# Side-chain replacements in a minibinder modelled against a HEPN domain-containing protein

The target was a HEPN domain-containing protein from Tenderia.

Target sequence: MALQLDDYILGESDELLMLDSSEDCSAAVLALTQQAKRSLDIFSHSLDRRVYNGQALYSAALKLATYSRYSQIRIILKDSTDAVKRGSRLVELSHRLSSRVLMRKPPLEYRDFAEEFVIADDVGLLRRKLATRYAGEFSFYEPLTCRQLKKFFDECWEKSAPDPDLRRLHL

Starting binder sequence: HSSSSKSSAELLEDLMAAMAYFAAAIRALEKHEKKNKGDGSGKSRKRQERLERRVAKSRRDLMEAMLAFLSQ

Computed backbone of the complex, before any changes:
């Protein structure tokens, strides 16, 4: 059964939704990004193409990144190999809007962190306990869990640096 | 929260955040009710219900944070 998100509102709808396919994950990330007005934080192992490389997500991310002078997208990407080899719309966007769409590679101390998550406006959450699987949970209103994951994300972000393999693709 | 070994300072921070989220949920509901001018349209009622559920969730989250803090 396809995931139906038309009636859900970021920051207001408290339902916990279960994901079990790449299509579900893609729809969830898109819905969060389309409704976000301030921020999107992505912690991803590989920026899985089935989840993150759709044209609709690129367009929503561009709109978010240009929504205001304070809006920002931050992506922690552990393994850029596939993005470099096959290209990535979000990597392209980070080069086009480098002050608003930021990508960093985390240090090796995070290599054993198995989860993948997306936080929108500090309240919307997609969380997959194993980045190697599409099973996950998603909600448009999880402020306390988002706060906790945001602390983890920010700590990792401060220790992370631009990935040399991605940094110069637009020279 | 899935963490089982939070410090007293962390539990207090969680409690303060839960209080702020609850207050924000209340303010959002009150703002909607003021703008509603008595209009009972389907869209207005649907939003009212979402905002009421958000208040209920934020109240539960606050209660959990309070119990965690008090049981340290």

All structures and binding outcomes described here were predicted by computation, and none was measured in an assay.

## 1. Ser3Leu

The first mutant carried Ser3Leu, in the binder's N-terminal loop. The serine had no assignable partner, because the starting design could not be placed reliably on the target. The mutant was predicted to bind more tightly and became the working design. Leu3 lay against target Phe152, suggesting that a hydrophobic side chain offered a foothold that the small, polar serine could not.

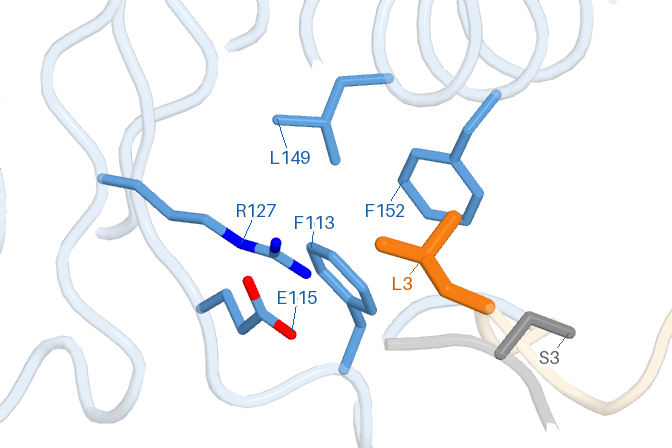
Ser3Leu near target Phe113, Leu149 and Phe152, with the earlier binder laid onto the new pose, the old side chain in gray, the new one in orange and target residues in blue. Throughout, dashed lines are the polar contacts of just the one model drawn; some don't hold up in repeat predictions, and the text doesn't count them.

## 2. Ser58Met

Ser58Met, in the binder's second helix, removed a hydroxyl that hydrogen-bonded to target Tyr141. Predicted affinity was essentially unchanged, and the serine was kept. Met58 only grazed Tyr141. Binder Arg54 gained a hydrogen bond to the backbone of target Glu12, while binder Arg47 and Leu51 lost their contacts with Glu12 and binder Arg50 left target Ile9. These shifts may have roughly cancelled.

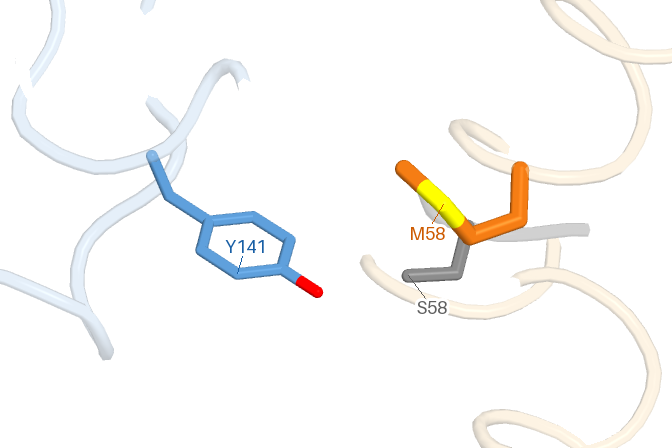
Ser58Met beside target Tyr141.

## 3. Ala28Lys

Ala28Lys put a long, cationic side chain in the binder's first helix, where the alanine had made no lasting contact with the target. The replacement was expected to reduce affinity and was not retained. The mutant had no dependable docking position, so the contacts offered no explanation.

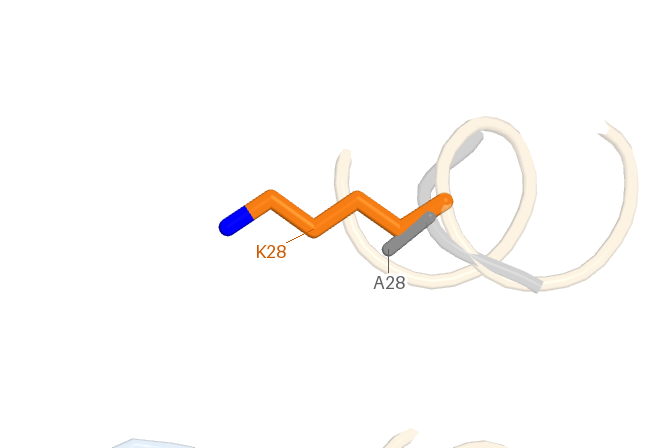
Ala28Lys, with the mutant laid onto the earlier design's pose and no target residue near enough to be drawn.

## 4. Asp14Asn, Ala28Lys and Arg54Ala

This mutant combined Asp14Asn and Ala28Lys in the first helix with Arg54Ala in the second. Binder Asp14 had formed a salt bridge with target Arg147, and Ala28 had lacked a steady partner. Arg54 had rested on target Tyr141 and hydrogen-bonded to both that residue and the backbone of target Gly11.

Predicted affinity increased greatly, and all three replacements entered the working design. Asn14 lay against target Leu144 and hydrogen-bonded to Gln148, Lys28 just brushed target Gly11 and Glu12, and Ala54 kept the contact with Tyr141. Binder Tyr21 gained contact with target Arg147, whereas binder Glu13 lost its salt bridge to it. Shedding bulk at position 54 and charge at position 14 may have let the helices seat better, but this mutant alone could not apportion the credit.

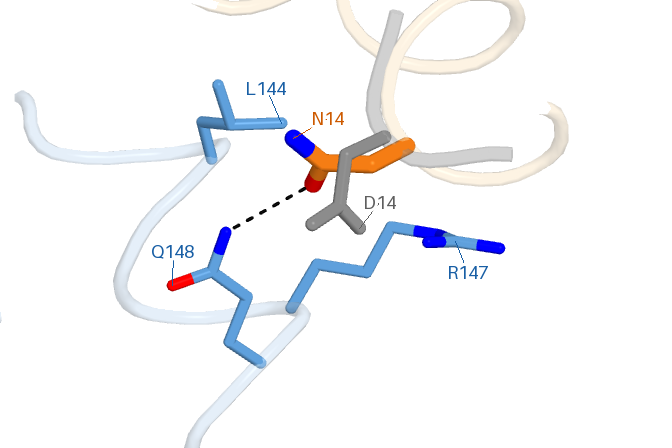
Asp14Asn with target Leu144, Arg147 and Gln148.

## 5. Arg53Asn

Binder Arg53, in the second helix, had formed salt bridges with target Asp14 and Glu15 before the Arg53Asn replacement. The mutant was predicted to bind about as tightly as the working design, which stayed as it was. The shorter, neutral Asn53 made only marginal contact with target Asp14. The salt bridges apparently contributed little, perhaps because water competed for the charged groups.

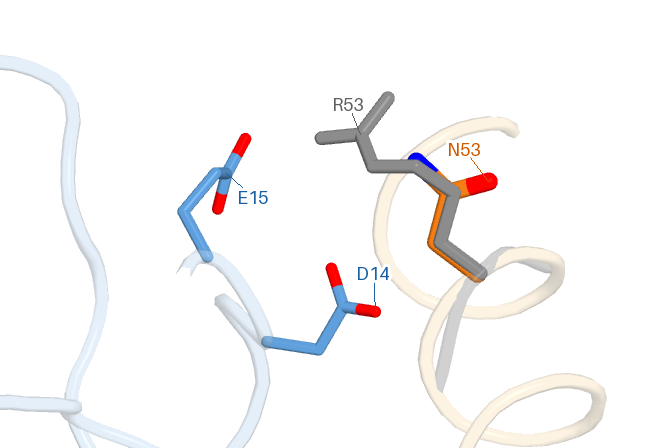
Arg53Asn with target Asp14 and Glu15.

## 6. Ala54Asp

Ala54Asp introduced a carboxylate where the binder's methyl group had rested against target Tyr141. Predicted affinity decreased sharply, so the alanine remained. No reliable binding arrangement emerged. Plausibly, aspartate was costly to strip of water beside the aromatic ring and was repelled by nearby target Glu12 and Asp14.

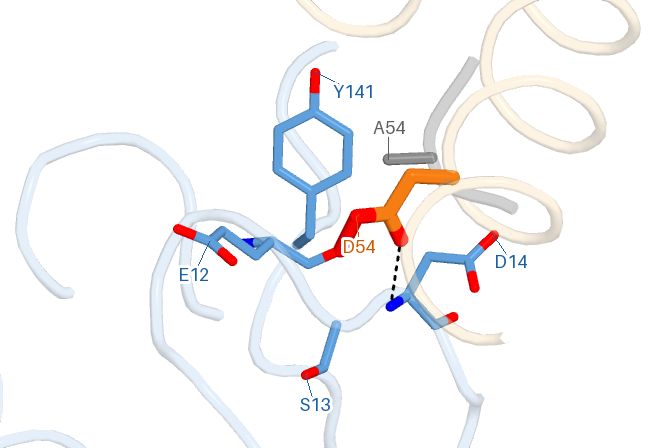
Ala54Asp with target Glu12, Ser13, Asp14 and Tyr141.

## 7. Arg47Asp

Arg47Asp reversed the charge of a second-helix residue that had formed a salt bridge with target Glu12. This mutant was predicted to bind much more weakly and was set aside. Its position on the target became uncertain, probably because an attraction to the acidic loop had turned into a repulsion.

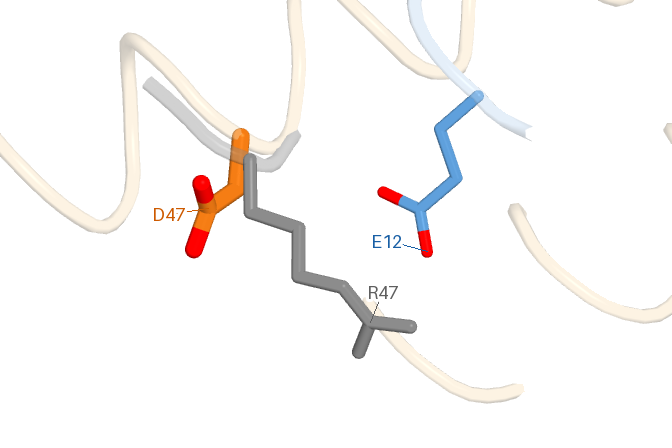
Arg47Asp beside target Glu12.

## 8. Ala18Trp

In the first helix, Ala18Trp exchanged a methyl group lying against target Leu144 for a large indole. The replacement was expected to reduce affinity substantially and was discarded. The mutant could not be docked with confidence. The likeliest reason was steric, with too little room for tryptophan between the binder's helix and the target's.

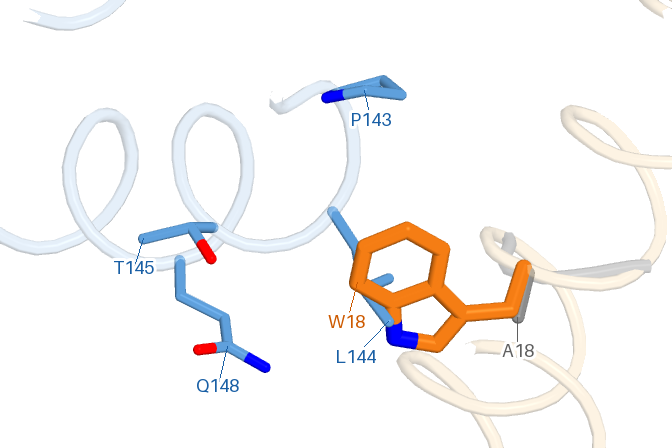
Ala18Trp near target Pro143, Leu144, Thr145 and Gln148, with the mutant laid onto the earlier design's pose.

## 9. Asn14Asp

Asn14Asp restored the binder's original residue where asparagine had contacted target Leu144 and hydrogen-bonded to Gln148. Predicted affinity decreased, and Asn14 was retained. The aspartate recovered its salt bridge with target Arg147 but made neither of the asparagine's contacts. This reversion isolated a benefit of Asp14Asn. The neutral amide, which can donate hydrogen bonds, presumably suited the surface beside Leu144 better than a charge did.

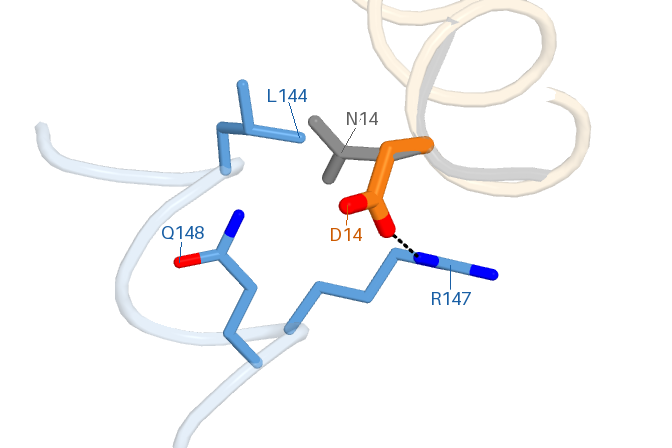
Asn14Asp with target Leu144, Arg147 and Gln148.

## 10. Arg47His

Arg47His placed an imidazole at the binder position that had been salt-bridged to target Glu12. The mutant was predicted to bind far more weakly, and the arginine stayed. His47 still reached Glu12, but through a hydrogen bond. Since histidine is mostly uncharged at neutral pH, this result and that for aspartate both pointed to a need for positive charge, possibly together with arginine's length.

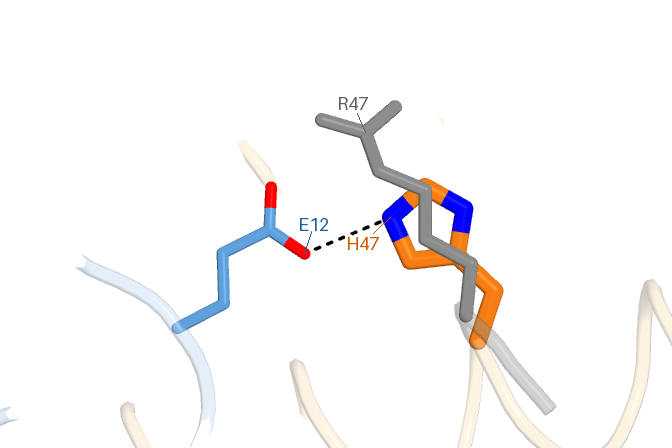
Arg47His beside target Glu12.

## 11. Lys6Glu, Arg50Lys and Asp61Pro

Lys6Glu, in the binder's N-terminal loop, was combined with Arg50Lys and Asp61Pro in the second helix. Lys6 had only skimmed target Gln148, Arg50 had lain against target Ile9 and formed a salt bridge with Glu12, and Asp61 had contacted target Leu144.

A large decrease in affinity was predicted, and none of the three was carried forward. The mutant lacked a well-defined placement on the target. Proline could have distorted the helix, and lysine might have substituted poorly for arginine's broad guanidinium group, but no single replacement could be blamed.

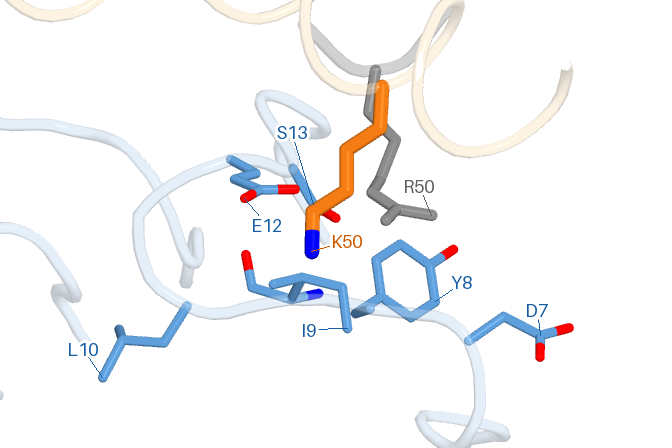
Arg50Lys near target Ile9, Glu12 and their neighbours, with the mutant laid onto the earlier design's pose.

## 12. Lys6His

Lys6His altered only the binder loop residue that had been in glancing contact with target Gln148. No appreciable change in affinity was predicted, so the working design kept its lysine. His6 found no persistent partner, consistent with a peripheral position whose original contact mattered little.

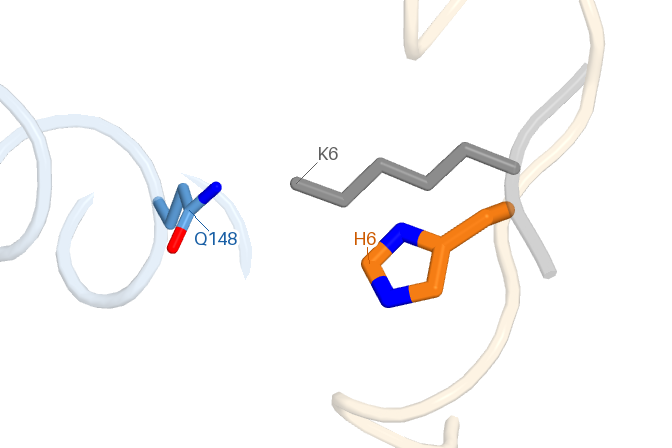
Lys6His near target Gln148.

## 13. Ala54Arg

Ala54Arg returned the original side chain to the binder site where alanine had sat against target Tyr141. The reversion was expected to reduce affinity greatly and was not adopted. Arg54 still contacted Tyr141 and regained its hydrogen bond to the backbone of target Gly11, so lost contacts did not explain the result. Because aspartate had also fared badly, the site appeared to prefer a small, uncharged residue. This comparison supported Arg54Ala as a major contributor to the fourth mutant's predicted gain.

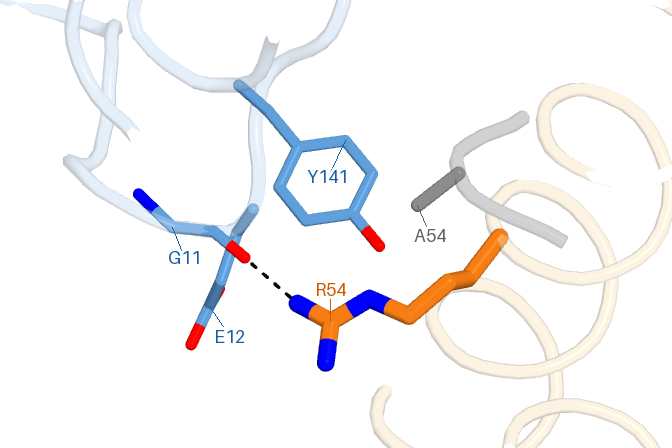
Ala54Arg with target Gly11, Glu12 and Tyr141.

## 14. Ala18Val

Ala18Val modestly enlarged the binder side chain that rested on target Leu144. Predicted affinity decreased steeply, and Ala18 was kept. Val18 still touched Leu144, but binder Tyr21 lost contact with that residue and binder Asn14 lost its hydrogen bond to target Gln148. As with tryptophan, the added bulk probably prevented the first helix from approaching closely.

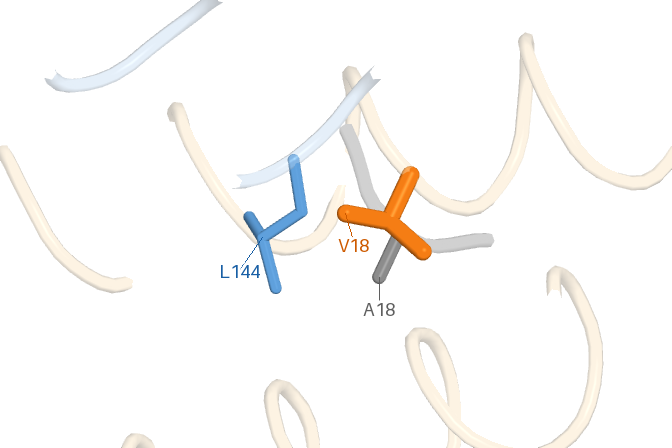
Ala18Val beside target Leu144.

## 15. Tyr21Phe

Tyr21Phe removed the hydroxyl from a first-helix ring that lay across target Pro143, Leu144 and Arg147. The mutant was predicted to bind more tightly and became the working design. Phe21 kept the same partners, so the contacts alone did not account for the gain. One possibility was that the hydroxyl had been costly to bury against a largely nonpolar patch.

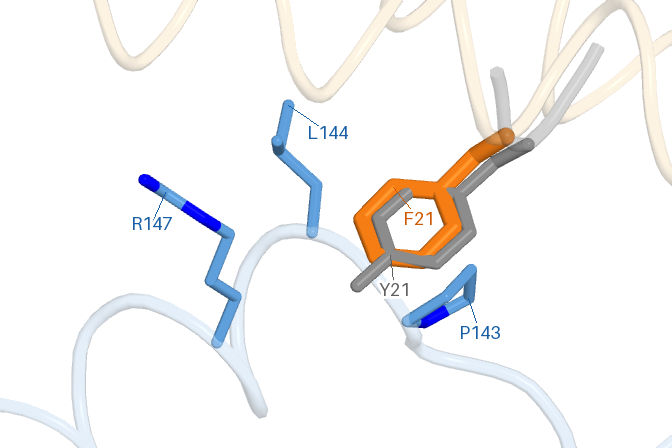
Tyr21Phe with target Pro143, Leu144 and Arg147.

## The resulting design and the target's preferences

The best design overall carried Ser3Leu, Asp14Asn, Tyr21Phe, Ala28Lys and Arg54Ala. It was predicted to bind far more tightly than the starting design, through a confidently modelled interface.

Final binder sequence: HSLSSKSSAELLENLMAAMAFFAAAIRKLEKHEKKNKGDGSGKSRKRQERLERAVAKSRRDLMEAMLAFLSQ

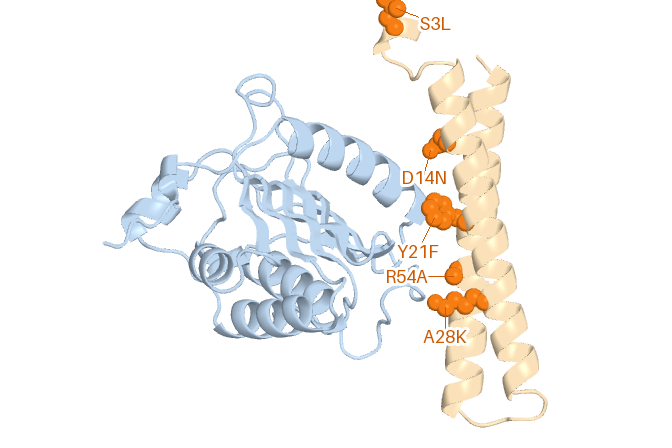
The whole final complex, with the target in pale blue, the binder in pale orange and side chains that differ from the start as orange spheres.

Against the target helix spanning Pro143 to Lys151, the predictions favored a close, mostly uncharged face on the binder's first helix. This meant alanine at position 18 against Leu144, phenylalanine at 21 across Pro143, Leu144 and Arg147, and asparagine at 14 hydrogen-bonded to Gln148. Binder Ala17 also met target Arg147, and binder Glu13 paired with target Lys151, although neither was varied.

On the second helix, the predictions favored alanine at position 54 against target Tyr141 and arginine at 47 opposite target Glu12. Binder Arg50 and Leu51 also contacted Glu12, Lys57 paired with target Glu142, and Asp61 met target Leu144, but none was tested alone. Binder positions 6, 53 and 58 tolerated the single replacements tried. Leu3 helped at the outset but was not among the final contacts, and Lys28 was never shown to help by itself.

The replacements to avoid, according to the predictions, were added bulk at binder position 18, aspartate at 14, a charged side chain at 54 and loss of the positive charge at 47.